User: How does this starting nanobody sit on its target, an AbiV family abortive infection protein from Alphaproteobacteria?

Target: MADNWIQTDETEDVAGSIRQVIRLAQFVEKDPQAWKWVVIALHSALQGACVCHLTTTAAPVGAVTERNAGEWLAYFEDQRTNPNAIPPKTHLMGLPDLLKAVRKPYSAGDRSNAAGVAISESELNWLRGFHKNIRNQFVHFEPMGWSIEVSGIPEIAKLIARVIGEILRIGWAFRHQDSLQRKEMQRSLQALALIEWPT

Nanobody: QVQLQESGGGLVQPGGSLRLSCAASGSDYDGVTMGWYRQTPGNQRELVATITSDGETYYADSLKGRFTISRENAENTVYLQMNSLKPEDTAIYYCKYKALYEGYDTIDYWGQGTQVTVSS

Predicted starting complex, target first:
Amino acid sequence: MADNWIQTDETEDVAGSIRQVIRLAQFVEKDPQAWKWVVIALHSALQGACVCHLTTTAAPVGAVTERNAGEWLAYFEDQRTNPNAIPPKTHLMGLPDLLKAVRKPYSAGDRSNAAGVAISESELNWLRGFHKNIRNQFVHFEPMGWSIEVSGIPEIAKLIARVIGEILRIGWAFRHQDSLQRKEMQRSLQALALIEWPT
Amino acid sequence: QVQLQESGGGLVQPGGSLRLSCAASGSDYDGVTMGWYRQTPGNQRELVATITSDGETYYADSLKGRFTISRENAENTVYLQMNSLKPEDTAIYYCKYKALYEGYDTIDYWGQGTQVTVSS
């Protein structure tokens, strides 16, 4: 009866998204609509890796909106005297703000990274465009026709593989992976960079 | 620098078979995908098949299960077994060697190509 449920976590969510990009890439020539799912999976992998990097042991405070960070801090203050305190819902930042946050020195949840995740200003602008002009177009459904340029997505995928690879190297985001899982994550990022995109 | 040596091309009758091989030499990259592309005059090169260092394979749908890619683990050599050949398979077949280079950047090497001609 356990087969109606899956067990998952934040690191498997990221790893699974990377695997879906690799799997879906071979279908984009035959079915151009598969680009939607490539884009969604790439975006999800990058967003999840950024959140994992920014989140502390106790709370997601580094990865949430400014207002939601205040709600979490208020909860911790209330918890000192109220055993019935209820944690707030989590409201994560959007990808552009997550990318700005991981670029800061000491941005990892344990503050271990003296240098921020290496994303140049031009790379940041490119990833903002990916989020705003490509991914959001697929996710924010509108009952109308539209077109999207996909020629840059292969190079965006390599950039995303590099950024997630740097997050992995820093070591906080995926700290609970054993040695086999770390090798599998590294291999998946390498496979993402090695994709032969049809056409 | 990586050098790619293709062999096995030639003239074959419809329904026949050929086995192409591609041997890579001159470097030892950690992450490598090798594969075959083909090109007819006036057209762009099209992907035929790829194989990763872990042995995972991918095929273009147009092959309809007639082609099989394989590799020799110890020799950096890949093979393309082509069965039930048709006149539309006539093309120059190119070996491609794709490797990770400094982090997640990639570098491509191409063979010079081998002609496959399917004609009665």
């Amino acid at each position: 009866m356990a087969d109606n449920w899956i067990q998952t976590d934040e690191t498997e969510d990221v790893a699974g998204s990377i695997r879906q990009v690799i799997r879906l890439a071979q279908f984009v020539e035959k079915d151009p609509q598969a680009w939607k799912w490539v884009v969604i999976a790439l975006h999800s992998a990058l967003q999840g890796a950024c959140v994992c990097h920014l989140t502390t042991t106790a709370a997601p405070v580094g990865a949430v909106t400014e207002r939601n960070a205040g709600e979490w801090l208020a909860y911790f203050e209330d918890q000192r005297t109220n055993p019935n305190a209820i944690p707030p819902k989590t409201h994560l930042m959007g990808l552009p703000d997550l990318l700005k946050a991981v670029r800061k020195p000491y941005s990892a949840g344990d503050r271990s990274n003296a240098a921020g995740v290496a994303i140049s200003e031009s790379e940041l602008n490119w990833l903002r465009g990916f989020h705003k002009n490509i991914r959001n177009q697929f996710v924010h459904f509108e009952p109308m026709g539209w077109s999207i340029e996909v020629s840059g997505i292969p190079e965006i995928a390599k950039l995303i593989a590099r950024v997630i690879g740097e997050i992995l190297r820093i070591g906080w985001a995926f700290r609970h992976q054993d040695s086999l899982q770390r090798k599998e994550m590294q291999r998946s990022l390498q496979a993402l960079a090695l994709i032969e995109w049809p056409t | 620098q990586v050098q790619l040596q293709e062999s096995g091309g030639g003239l074959v009758q419809p329904g026949g078979s050929l086995r192409l091989s591609c041997a890579a030499s001159g470097s030892d990259y950690d992450g490598v995908t090798m594969g075959w592309y083909r090109q007819t005059p006036g057209n762009q090169r099209e992907l035929v098949a790829t194989i990763t260092s872990d042995g995972e394979t991918y095929y273009a749908d147009s092959l309809k299960g007639r082609f099989t890619i394989s590799r020799e683990n110890a020799e950096n050599t890949v093979y393309l077994q082509m069965n039930s050949l048709k006149p539309e398979d006539t093309a120059i077949y190119y070996c491609k060697y794709k490797a990770l280079y400094e982090g997640y950047d990639t570098i491509d090497y191409w063979g010079q190509g081998t002609q496959v001609t399917v004609s009665s």

Expert: All structures and binding effects here are computed and may be mistaken. Numbering is sequential along each chain.

The nanobody covers a helical surface and the loop following it. Its Lys96 and Lys98 form salt bridges with target Glu196, which also hydrogen-bonds to its Tyr37. In CDR3, Leu100 and Tyr104 lie against the helices, while CDR2 reaches target Gln26 and Arg187.

User: Binder Ser53, in CDR2, has no steady contact. Does S53N make the nanobody stickier?

Expert: No, it is predicted to be less sticky. The model cannot place this design reliably, and the contacts don't explain why. The start remains the baseline.

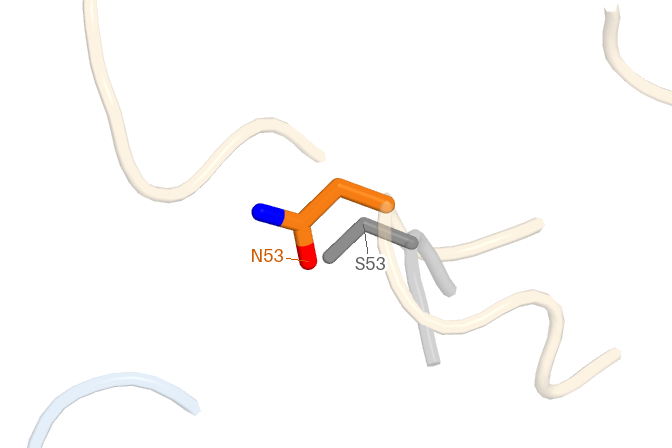
S53N, with no target residue near enough to draw; close-ups show old side chains gray, new ones orange and target residues blue. Here and below, any dashes link polar atoms that lie close in one sampled model; the text follows the consensus of the predictions, so the two can differ.

User: Neighboring Thr52 also lacks a steady contact. Is binding worse or better with T52I?

Expert: Better, the model suggests, making this the baseline. Ile52 meets target Ala191, Leu194 and Ile195, a greasy patch that probably suits a larger nonpolar side chain. Binder Thr33 gains a hydrogen bond to Leu194's backbone, while Lys98 loses one to Ile195's.

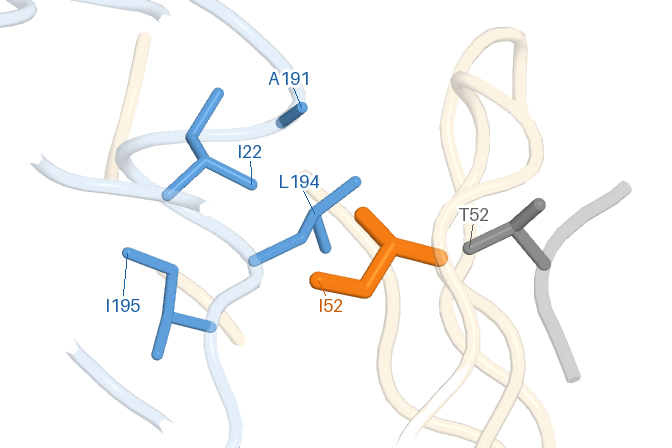
T52I beside target Ala191, Leu194 and Ile195.

User: Gly31, in CDR1, grazes target Leu194. Does G31A disrupt association?

Expert: Yes, predicted association is severely disrupted, so it is dropped. No dependable pose emerges to show why a methyl group hurts in this design.

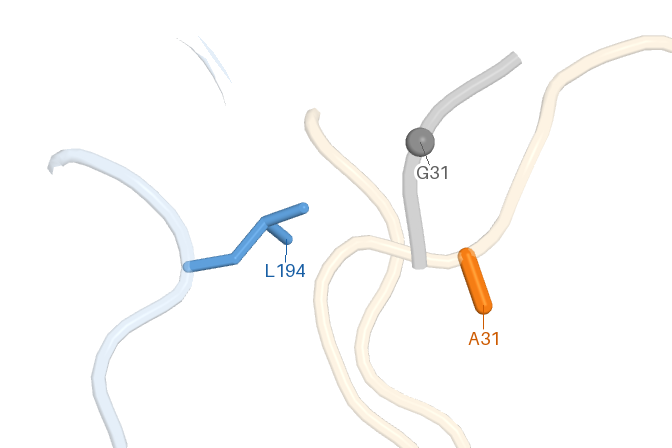
G31A overlaid on the earlier pose, near target Leu194.

User: Leu100 rests against target Gln190 and Leu194. Does L100G improve binding, or is it a liability?

Expert: It's a major predicted liability and is discarded. The pose becomes uncertain, plausibly because glycine removes nonpolar cover and loosens CDR3.

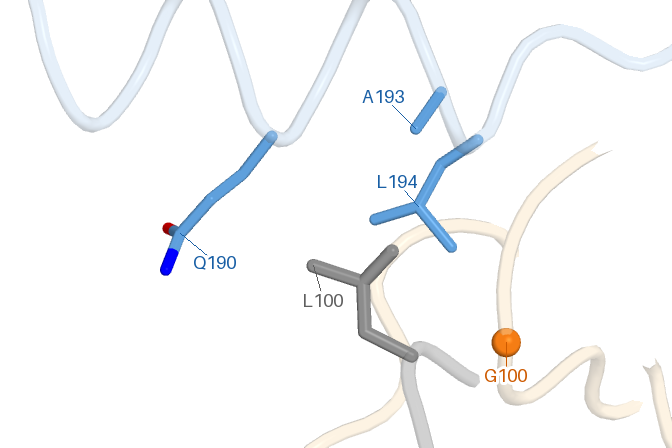
L100G overlaid on the earlier pose, by target Gln190 and Leu194.

User: Val32 and Ser53 now both brush target Leu194. Should V32P+S53E bind worse than the baseline?

Expert: Yes, it is expected to bind worse, so the baseline stands. Neither new residue holds a contact. Binder Ile52 loses target Ala191 and Ile195, and Thr33 loses its hydrogen bond, though Lys98 regains its own. Either replacement might shift the loops.

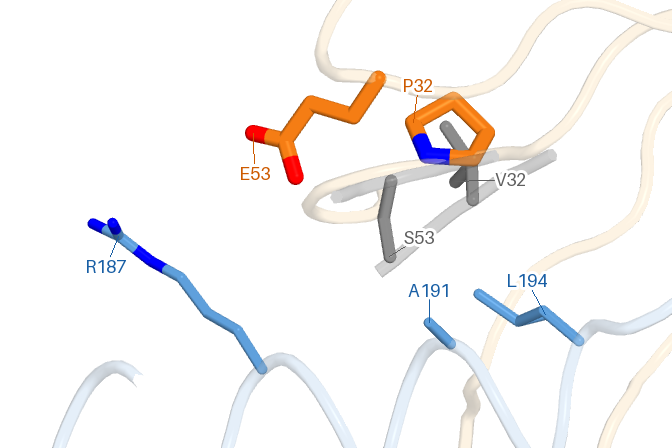
V32P+S53E near target Arg187, Ala191 and Leu194.

User: Val32 skims target Leu194, and Tyr58, in CDR2, touches target Gln26. Is V32N+Y58M a gain-of-binding design?

Expert: Yes, it gains predicted binding and becomes the baseline. Asn32 still only skims Leu194, but Met58 reaches target Ala25, Gln26 and Pro198, and framework Leu47 also meets Pro198. Flexible methionine may fit better than a rigid ring, though neither replacement is isolated.

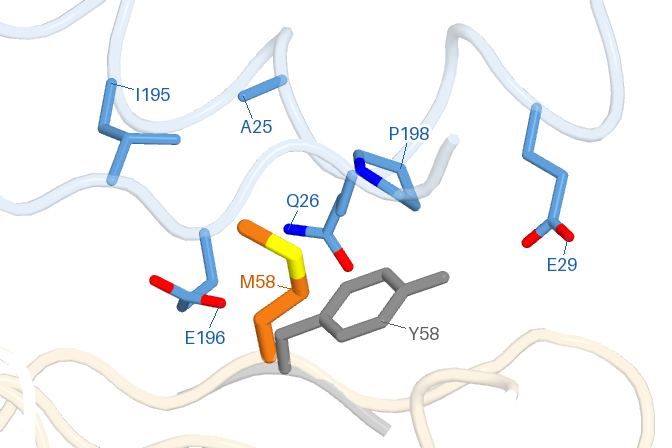
Y58M among target Ala25, Gln26 and Pro198.

User: Asp54 lightly touches target Arg187 and Ala191, while Tyr104 spans target Ala161, Arg162, Gly165, Leu189, Gln190 and Ala193. Does D54L+Y104H make the nanobody stickier?

Expert: No, it is modelled as far less sticky, with no trustworthy placement, and is dropped. Losing the acid near Arg187 could hurt, as could a smaller, more polar ring at 104.

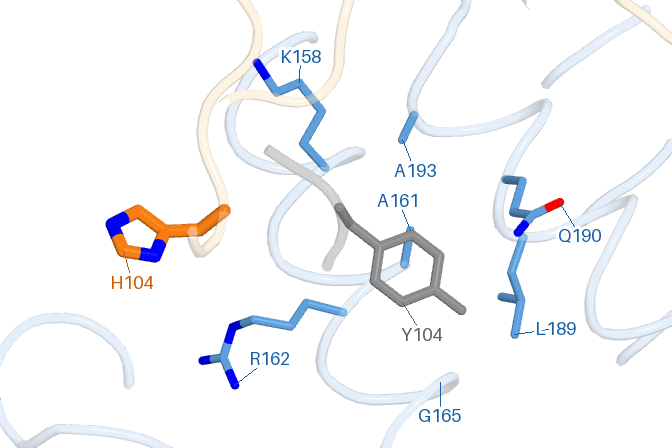
Y104H overlaid on the earlier pose, by target Ala161, Arg162, Leu189 and Ala193.

User: Thr50, in CDR2, contacts target Glu196, and Leu100 contacts target Gln190 and Leu194. Is binding worse or better with T50K+L100M?

Expert: Much worse, by prediction, so neither stays. The pose is unresolved. Another lysine might crowd those already around Glu196, or methionine might fit less snugly than leucine.

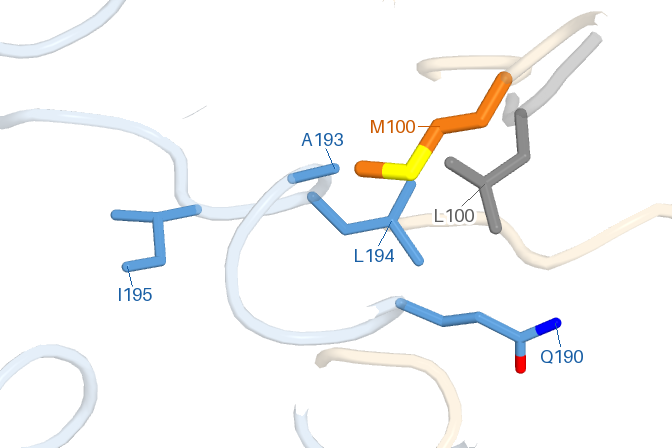
L100M overlaid on the earlier pose, by target Gln190 and Leu194.

User: Ile52 sits against target Ala191 and Leu194. Does I52E disrupt association?

Expert: Yes, computed association is badly disrupted, and the baseline holds. No reliable pose appears, probably because burying a charge against this nonpolar patch is costly.

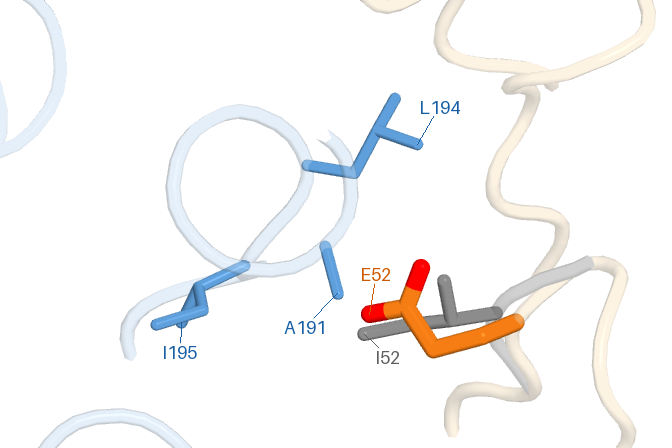
I52E overlaid on the earlier pose, by target Ala191, Leu194 and Ile195.

User: Gly31 still grazes target Leu194. On the present baseline, does G31A improve binding, or is it a liability?

Expert: It improves predicted binding and is carried forward. Ala31 touches target Gln190, and binder Thr106 settles against target Lys158. The earlier G31A design lacked Asn32 and Met58, so context seems to matter, perhaps because the adjacent Asn32 changes how CDR1 accommodates the methyl.

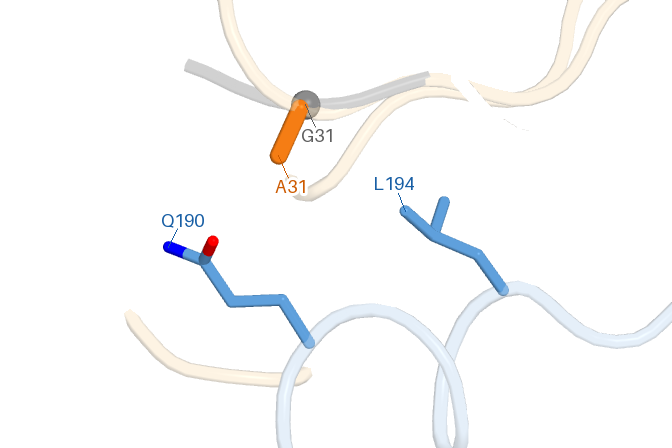
G31A beside target Gln190 and Leu194.

User: Tyr104 still covers its patch, including target Ala161, Arg162, Leu189 and Ala193. Should Y104W bind worse than the baseline?

Expert: No, it is expected to bind about the same, and tyrosine stays. Tryptophan touches the same residues, suggesting that either large aromatic ring suffices.

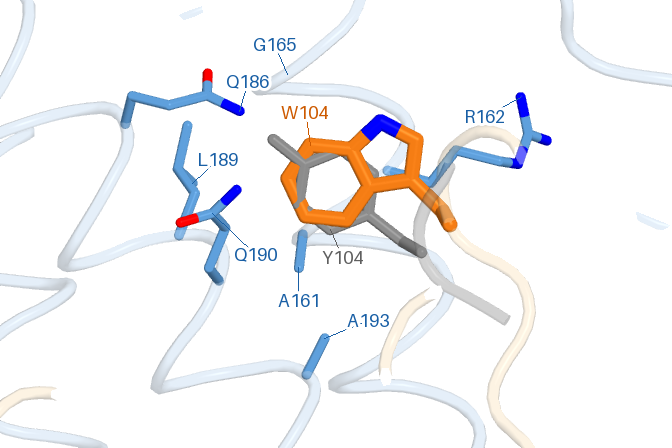
Y104W against target Ala161, Arg162, Leu189 and Ala193.

User: Ile52 touches target Ala191 and Leu194, while Met58 touches target Ala25, Gln26, Glu196 and Pro198. Is I52T+M58Y a gain-of-binding design?

Expert: No, it loses predicted binding, so isoleucine and methionine remain. Thr52 has no steady partner, and Tyr58 keeps only Gln26. Binder Thr33, Leu47 and Glu56 lose contacts too. Reduced nonpolar packing is the likely cause, though the positions' shares are unclear.

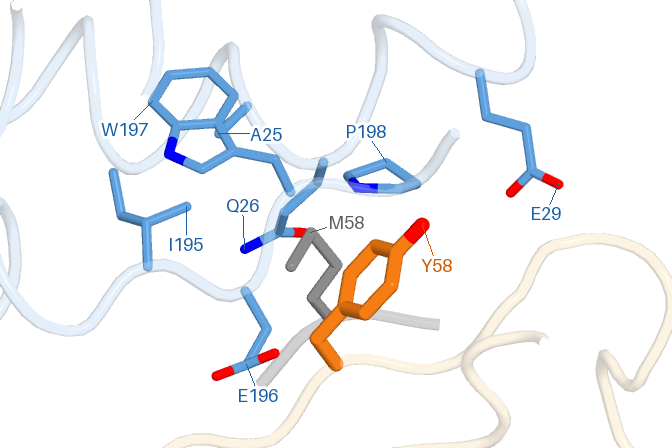
M58Y near target Ala25, Gln26 and Pro198.

User: Thr33, in CDR1, hydrogen-bonds to target Leu194's backbone, and Tyr101, in CDR3, has no steady contact. Does T33A+Y101L make the nanobody stickier?

Expert: Yes, it is predicted to be stickier and becomes the baseline. Ala33 nestles against Leu194, while Leu101 finds no lasting partner. Binder Met58 gains target Ile195, and Tyr104 loses target Gly165. Close packing may outweigh the hydrogen bond, but Leu101 could contribute indirectly.

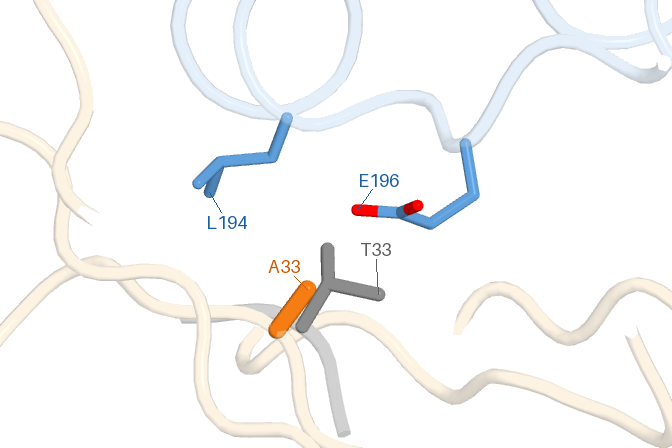
T33A beside target Leu194 and Glu196.

User: Ser53 has no steady contact here, and Tyr104 touches target Ala161, Arg162, Leu189 and Ala193. Is binding worse or better with S53N+Y104W?

Expert: Neither, the model suggests, so the baseline stays. Asn53 brushes target Arg187 and Leu194, Trp104 adds target Gln190, and binder Ala33 loses Leu194. These shifts may cancel, and the earlier penalty for S53N appears to depend on context.

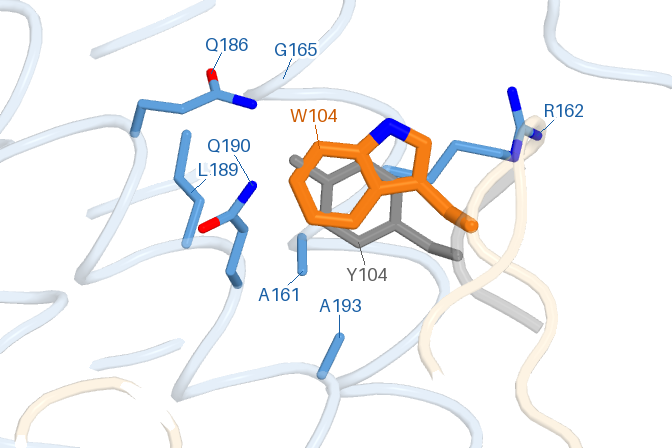
Y104W by target Arg162, Leu189, Gln190 and Ala193.

User: Asp30, in CDR1, has no steady contact, and Tyr104 holds that same patch. Does D30S+Y104W disrupt association?

Expert: No, predicted association is essentially unaffected, and neither replacement is kept. Ser30 makes no regular contact, and Trp104 again adds target Gln190. Framework Asp61 loses a hydrogen bond to target Lys30's backbone but also leaves like-charged target Glu29, possibly an even trade.

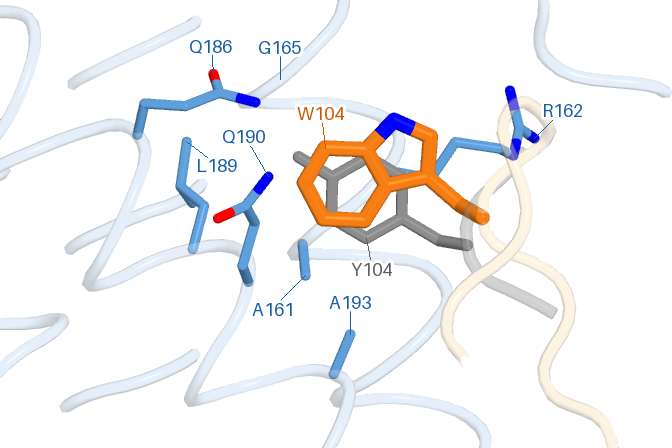
Y104W near target Ala161, Leu189, Gln190 and Ala193.

User: Which design is best overall?

Expert: It is G31A+V32N+T33A+T52I+Y58M+Y101L, predicted to bind far better than the start, with a confidently modelled interface.

Final sequence: QVQLQESGGGLVQPGGSLRLSCAASGSDYDANAMGWYRQTPGNQRELVATIISDGETMYADSLKGRFTISRENAENTVYLQMNSLKPEDTAIYYCKYKALLEGYDTIDYWGQGTQVTVSS

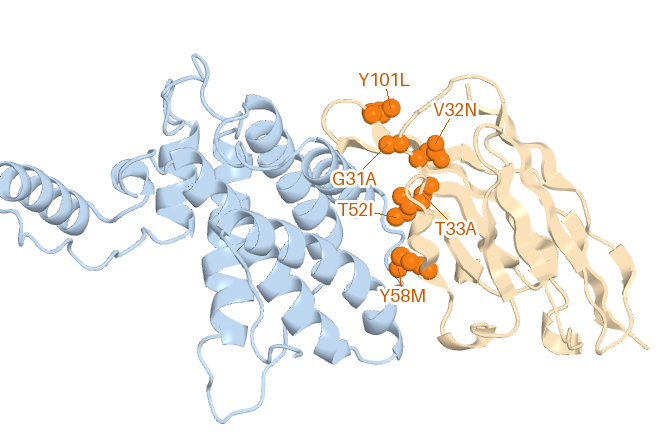
The final complex, target pale blue and binder pale orange, with side chains that differ from the start as orange spheres.

User: What does this target want from a binder?

Expert: The predictions favor nonpolar cover around target Leu194, from binder Ile52 and Leu100. They also favor Ala33, Met58 beside target Ala25 and Gln26, and Ala31 against target Gln190, although the first two arrive with other replacements and Ala31 helps only in the later background.

Binder position 104 suits tyrosine or tryptophan over target Ala161, Arg162, Leu189 and Ala193. Binder Tyr37, Lys96 and Lys98 supply polar partners for target Glu196, though they are never varied.

The predictions argue against glutamate at binder position 52 and glycine at 100, and against the pairs V32P+S53E, D54L+Y104H and T50K+L100M, where blame cannot be divided.